# Nanobody replacements against mouse FKBP10

The target is an FKBP-type domain of the mouse peptidyl-prolyl cis-trans isomerase FKBP10: GDFVRYHYNGTFEDGKKFDSSYDRSTLVAIVVGVGRLITGMDRGLMGMCVNERRRLIVPPHLGYGSIGVAGLIPPDATLYFDVVLLDVW

The starting binder is a nanobody (VHH): QVQLVESGGGVVQPGRSLRLSCAASGFNFSKNNMGWYRQAPGKQRELVASIRSDGSSTYYADSVKGRFTISRDNSKNTMYLQMNSLKPEDTAVYYCAKVDFVDRGLPKYVWGQGTQVTVSS

Predicted starting complex, target first:
Amino acid sequence: GDFVRYHYNGTFEDGKKFDSSYDRSTLVAIVVGVGRLITGMDRGLMGMCVNERRRLIVPPHLGYGSIGVAGLIPPDATLYFDVVLLDVW
Amino acid sequence: QVQLVESGGGVVQPGRSLRLSCAASGFNFSKNNMGWYRQAPGKQRELVASIRSDGSSTYYADSVKGRFTISRDNSKNTMYLQMNSLKPEDTAVYYCAKVDFVDRGLPKYVWGQGTQVTVSS
């Protein structure tokens, strides 16, 4: 239920980037633990300290599953997130 | 308002071909990646093929590689799926999709109504 602000880089297993908050020059600001993020990210942000860096490995069942995201994320992809938590409220 | 309308489905014998079309409106089609999904009864909807805004294909499911070809015509706001050598396991409702990848979170899918493809003898 905490409100957080964070930066992230998202990559596939081979290291190719699929998304990054740095590319948009905008922090992600969201309430965690309430299902607004993919489960792996939602769980992975819980318990982080301000200024903590964490690498999350998100298997498909905690990510985008078999449905994927057309043009961006293939089915059954494992996703790697490098996250920096900047604020917690 | 975003609209996606699929057409071209039908009942065909194994080994035959069908071509599906997806007419798009209400958004800038030429700047959007698009995909074809399918859903067989009792199964989850799965991505079959995807195509980038520039026309390059980015994905084919292993079960359809070499048989299906995705394409698009940006001048007509239309995406296509050419389905050759159809098999009974291709039987499904086929959906055209636009996916908005909303800021670092859950994707938002816009679906068409679907078109039924049935492959049986």

The site includes the target's strand residues F18, D19, V28 and I30, its R36–I38 loop, and the stretch from Y64 to P75. The binder's CDR3 loop reaches across these regions, while CDR1, CDR2 and the framework lie along target I67–P75. Numbering is sequential along each chain and follows no antibody scheme.

All structures and binding effects here are computed, not measured. Each design is made from and compared with the current lead, initially the starting nanobody.

## V102S, P107A and Y109F

What do V102S, P107A and Y109F do together? They are expected to reduce affinity and are dropped. In the lead, P107 rests against target Y64 and V69, and Y109 hydrogen-bonds to the backbone of target G68. Losing proline's rigidity or tyrosine's hydroxyl may matter, but the variant cannot be placed reliably.

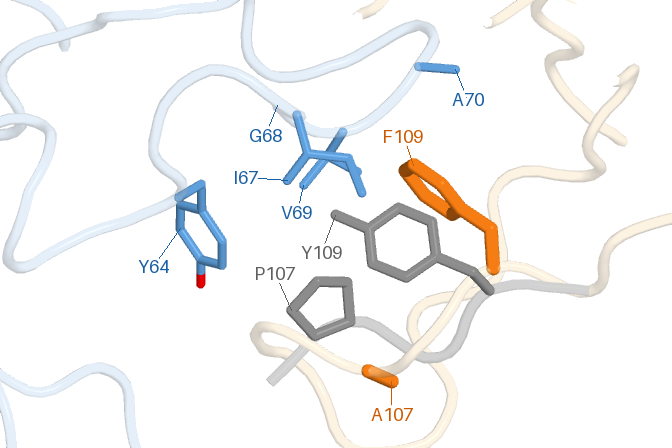
Y109F and P107A overlaid on the earlier pose, with old side chains gray, new ones orange, and target residues including Y64, I67 and G68 blue. Throughout, dashed lines are the polar contacts of just the one model drawn; the discussion ignores those that don't recur across predictions.

## N33F, G35N and L106Q

How does a design with N33F, G35N and L106Q fare? Its predicted affinity falls, so the lead stays. Binder N33 lies against target G71, and L106 against target R36, L37 and I38. Polar glutamine may suit that largely hydrophobic patch poorly, though no dependable pose shows which replacement matters.

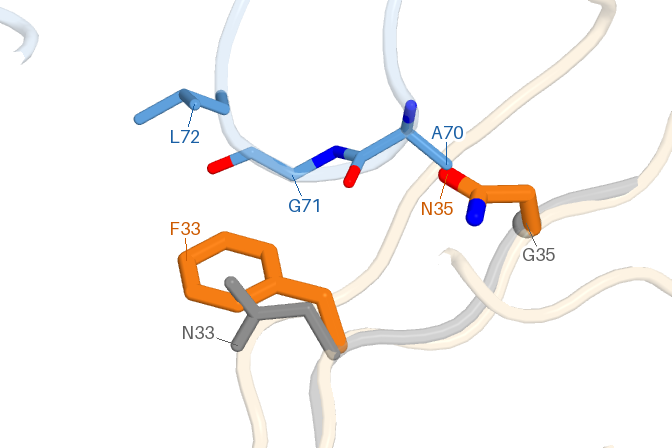
N33F and G35N overlaid on the earlier pose near target A70, G71 and L72.

## V99W and F101R

What follows from V99W and F101R? Reduced affinity is expected, and neither is kept. Binder V99 touches target V69, while F101 meets target D19, Y64 and L72. Extra bulk and a charge could disturb this mostly nonpolar packing, but the new arrangement is uncertain.

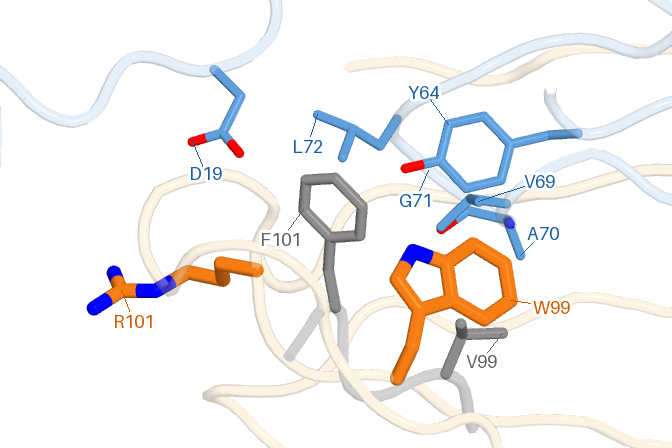
F101R and V99W superimposed on the earlier pose beside target D19, Y64, V69 and L72.

## F101M and Y109T

Do F101M and Y109T help or hurt? The pair is expected to reduce affinity and is set aside. It removes the binder's aromatic rings beside target Y64 and I67, and threonine is probably too short to reach target G68. No trustworthy pose is available to check this.

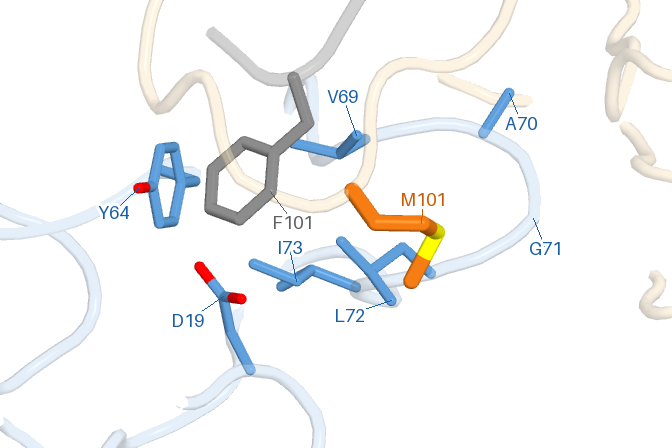
F101M overlaid on the earlier pose among target D19, Y64, V69 and L72.

## S50A and L106F

What is the effect of S50A with L106F? Binding is predicted to weaken, leaving the lead unchanged. Alanine lacks the hydroxyl with which binder S50 can bond to the backbone of target G71, and phenylalanine may fit target L37 and I38 less well than leucine. Both ideas are tentative, since the variant's placement is unresolved.

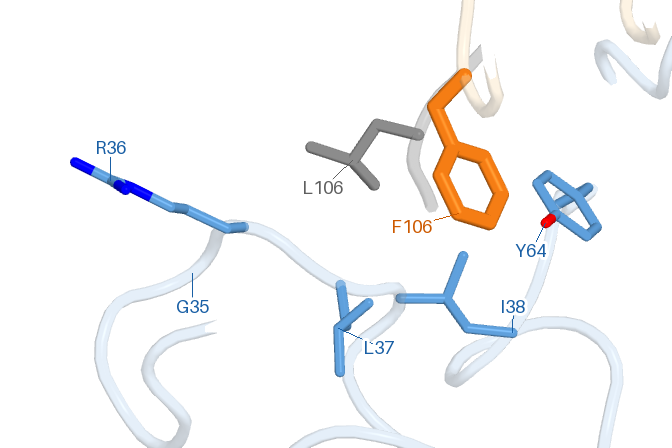
L106F superimposed on the earlier pose by target R36, L37 and I38.

## S57P and R104S

How do S57P and R104S compare with the lead? They are expected to enhance affinity, and this design becomes the current lead. Binder position 57 makes no lasting target contact before or after, and S104 touches target V28 as arginine does. The contacts do not explain the gain.

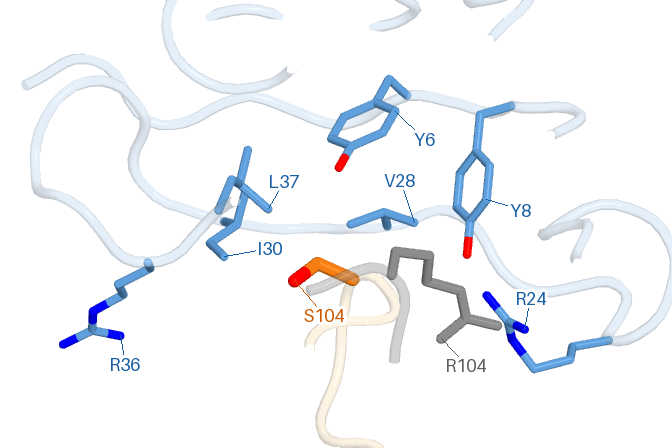
R104S with target residues including R24, V28, I30 and L37.

## M34W, V99M and G105H

What happens with M34W, V99M and G105H? The expected result is reduced affinity, so they are not carried forward. In the lead, M34 grazes target A70, V99 meets target V69, and the G105 backbone bonds to target Y64. Every replacement adds bulk, which suggests crowding, but the modelled pose is unreliable.

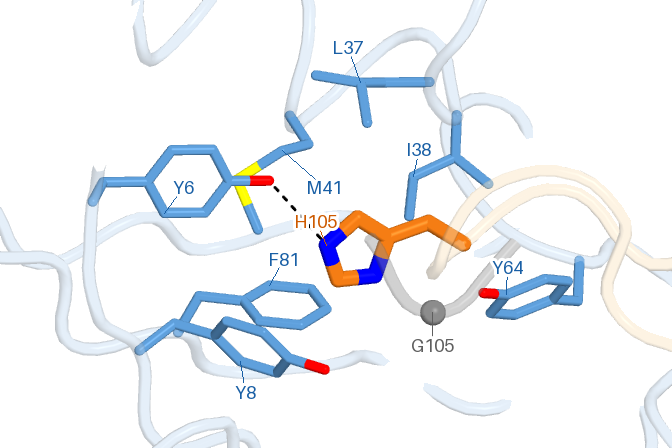
G105H with target residues including I38, M41, Y64 and F81.

## F101L

What does F101L do alone? It is expected to enhance affinity and joins the current lead. In the preceding lead, F101 contacts target V69 and L72; leucine instead contacts Y64 and V69, while binder P107 loses its contact with V69. A smaller, flexible hydrophobic side chain may settle more comfortably here.

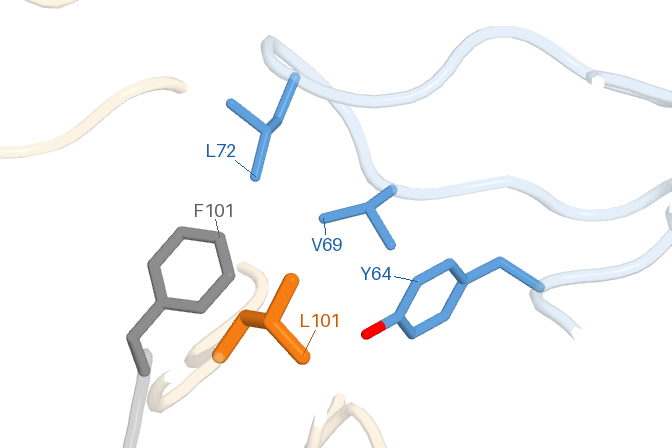
F101L beside target Y64, V69 and L72.

## G35W

How does the binder respond to G35W? A large reduction in affinity is expected, and glycine stays. Binder G35 only brushes target A70, and the variant has no credible pose. There is probably too little room for tryptophan where this target loop meets the nanobody.

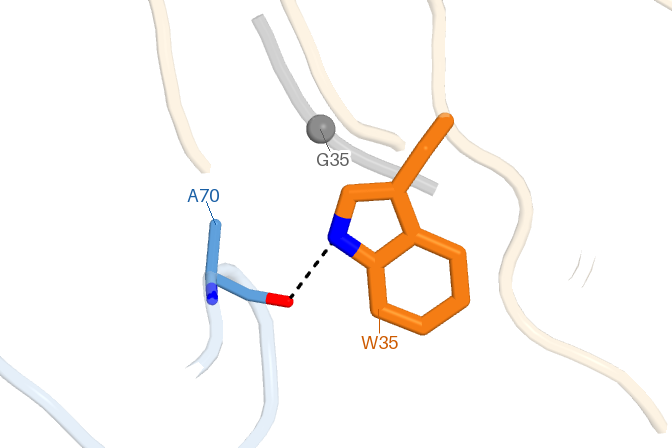
G35W next to target A70.

## Y59M, S104V and G105M

What comes of Y59M, S104V and G105M? Together they are expected to reduce affinity, and the lead stands. M59 gives up tyrosine's packing against target P74 and P75, M105 touches target I30 but loses the backbone bond to Y64, and binder N33 loses its bond to target G71.

V104 keeps the contacts that serine now makes with target I38, M41 and F81 and adds Y8, while binder L106 gains a backbone bond to target R36. These additions apparently fail to offset the losses.

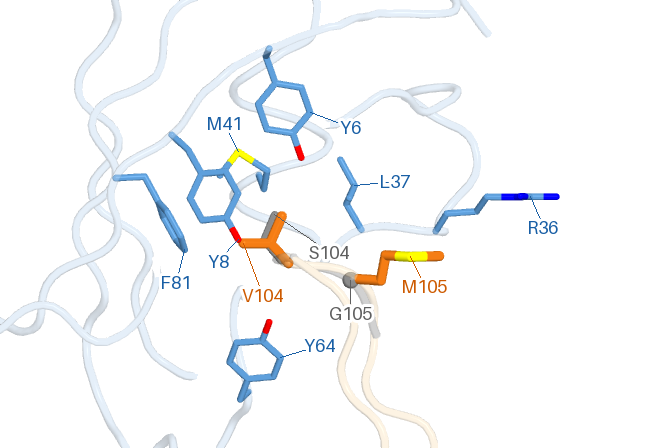
S104V and G105M with target residues including Y8, M41, Y64 and F81.

## N33Q

Does N33Q make a difference? It is expected to reduce affinity, so asparagine remains. Glutamine still touches target G71 but no longer hydrogen-bonds to its backbone. The extra methylene probably moves the amide out of position.

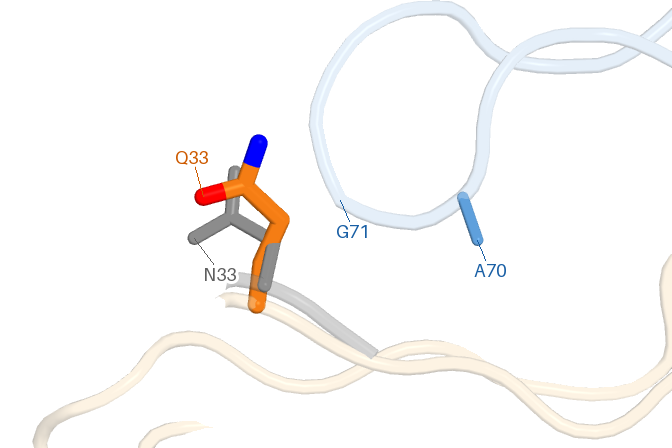
N33Q beside target A70 and G71.

## N28T, V102D and S104K

Where do N28T, V102D and S104K take the design? They are expected to enhance affinity greatly, and all enter the current lead. K104 trades serine's contacts with target I38, M41 and F81 for packing against V28, I30 and L37, a surface suited to lysine's long aliphatic stem. Binder V99 gains target A70, and L101 gains target D19 and L72.

Unlike valine, D102 lightly touches target Y8, D19 and R24, while binder position 28 still makes no steady contact. The improved packing across CDR3 is a plausible cause, but no single replacement can take the credit.

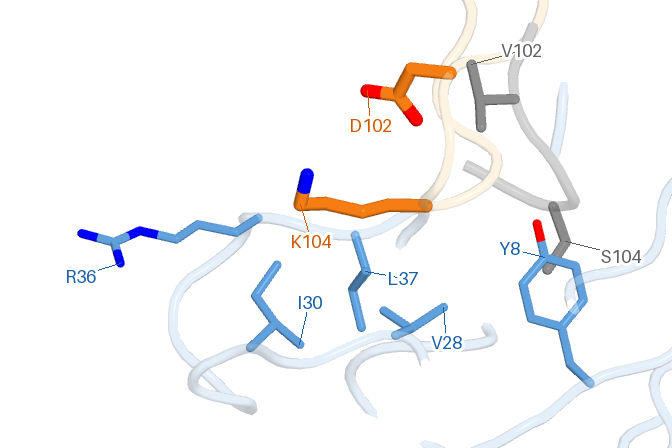
S104K and V102D near target V28, I30 and L37, with the old binder overlaid on the new pose.

## P57S, L101F and K104R

What if P57S, L101F and K104R restore those starting residues? Predicted affinity drops sharply, and the lead is retained. Its L101 nestles among target F18, D19, Y64, V69 and L72, and its K104 lies across target V28, I30 and L37. Bulkier residues may upset that fit, although the variant's binding mode is uncertain.

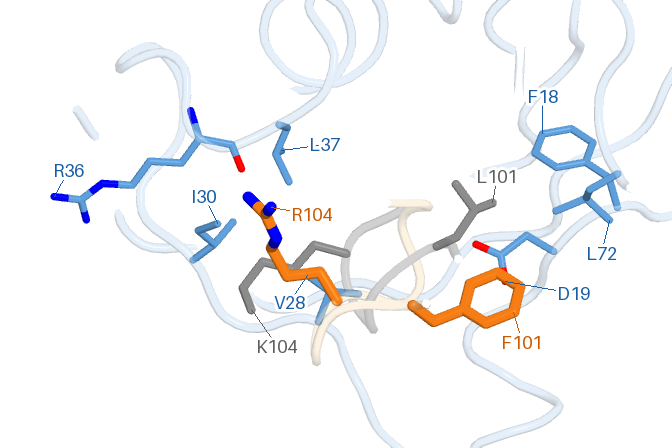
L101F and K104R overlaid on the earlier pose near target F18, D19, V28 and I30.

## Y59N

How does Y59N affect the design? It is expected to reduce affinity and is not adopted. The binder's tyrosine lies against target P74 and P75, a favorable kind of ring-to-ring packing, whereas asparagine scarcely reaches P74. Binder L47 also loses target A70, and S50 its bond to target G71, suggesting that Y59 steadies its neighbors.

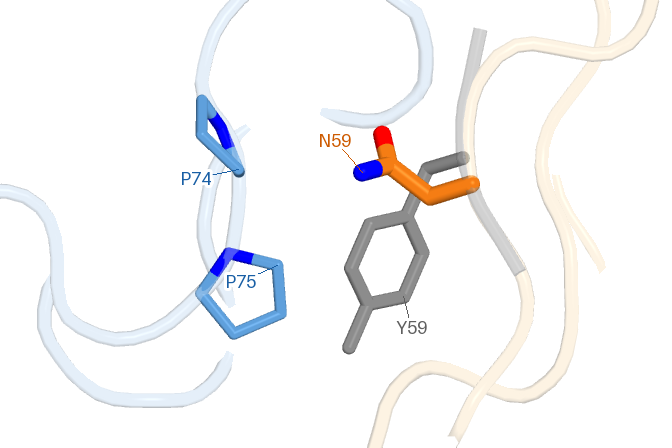
Y59N beside target P74 and P75.

## L101F

What does L101F do by itself? Affinity is expected to fall steeply, so leucine stays. Phenylalanine keeps target Y64, V69 and L72 but loses F18 and D19. Binder V99 and D103 also lose their packing against target A70 and R24, respectively, so the ring may displace the surrounding loop.

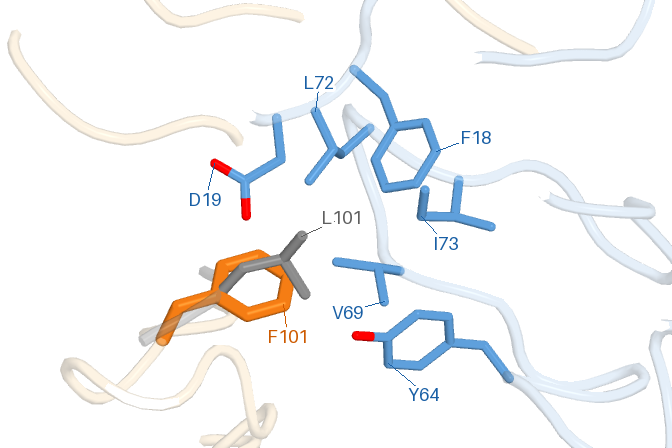
L101F among target F18, D19, Y64, V69 and L72.

## K104S and P107A

What results from pairing K104S with P107A? The design is expected to have reduced affinity and is discarded. Serine only skims the target's V28, I30 and L37 surface, where lysine packs, and binder L106 loses target I38. A107 keeps its contact with target Y64 and adds a backbone bond, and binder D103 exchanges packing on target R24 for a salt bridge. These polar gains seem not to repay the lost packing.

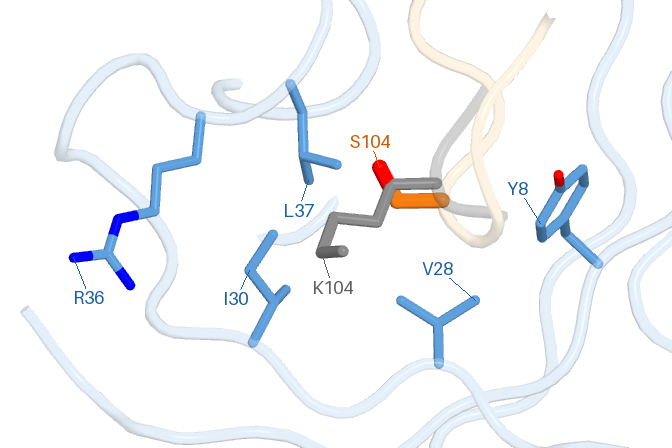
K104S with target Y8, V28, I30, R36 and L37.

## N32T and P107A

How does P107A fare alongside N32T? Predicted affinity is essentially unchanged, and the lead is kept. Binder position 32 has no persistent target contact either way, and alanine at 107 touches target Y64 as proline does. This points to K104S as the likelier cause of the previous design's decline.

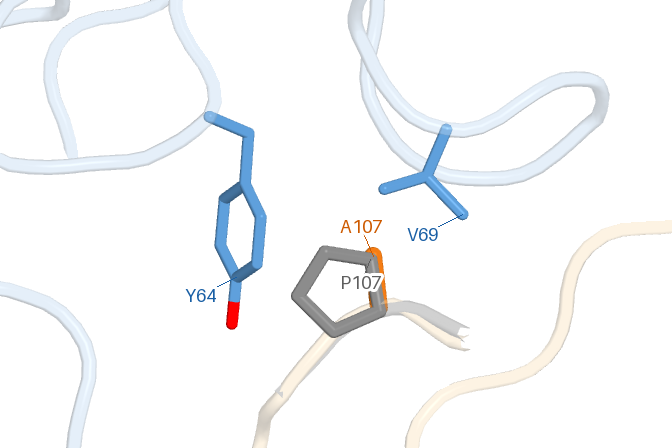
P107A beside target Y64 and V69.

## L101I

What changes with L101I? It is expected to reduce affinity substantially and is rejected. Isoleucine retains target Y64, V69 and L72 and adds I73, but loses F18 and D19, while binder K104 loses target V28. Because leucine and isoleucine are isomers, the position of the branch probably matters more than size.

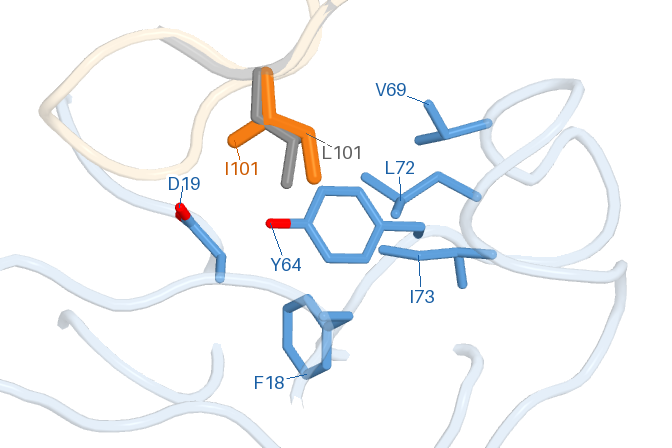
L101I among target F18, D19, Y64, V69, L72 and I73.

## The resulting design and what the target favors

The best design overall carries N28T, S57P, F101L, V102D and R104K relative to the start, and is predicted to bind far more strongly: QVQLVESGGGVVQPGRSLRLSCAASGFTFSKNNMGWYRQAPGKQRELVASIRSDGSPTYYADSVKGRFTISRDNSKNTMYLQMNSLKPEDTAVYYCAKVDLDDKGLPKYVWGQGTQVTVSS

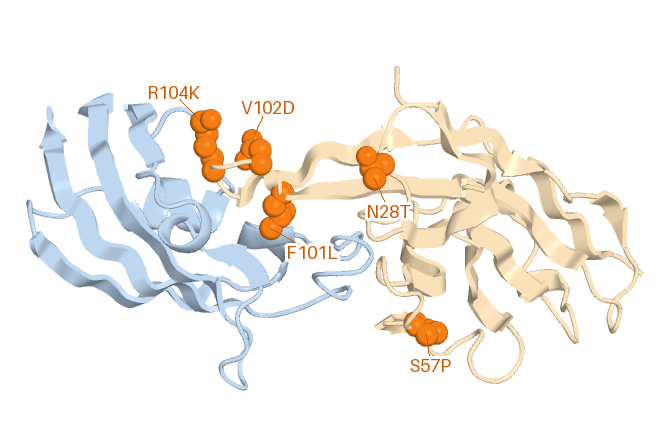
The whole final complex, with the target pale blue, the binder pale orange and side chains that differ from the start as orange spheres.

In CDR3, the predictions favor leucine at 101, reaching target F18 and D19 as well as Y64, V69 and L72. They also favor lysine at 104 across target V28, I30 and L37, although that evidence comes from combined replacements. Around these, the best design keeps V99, G105 and L106, with D103 against target R24. Binder position 107 appears to accept alanine as well as proline.

Along the target's I67–P75 loop, the predictions favor the binder's short amide at 33 for bonding to the target backbone, and its aromatic Y59 against the prolines. Binder Y37, S50 and Y109 supply further hydrogen bonds, and L47 and W111 add packing, though none of these is tested alone.

The clearest things to avoid are tryptophan at binder position 35 and phenylalanine or isoleucine at 101. The predictions also argue against lengthening N33 or giving up the ring of Y59.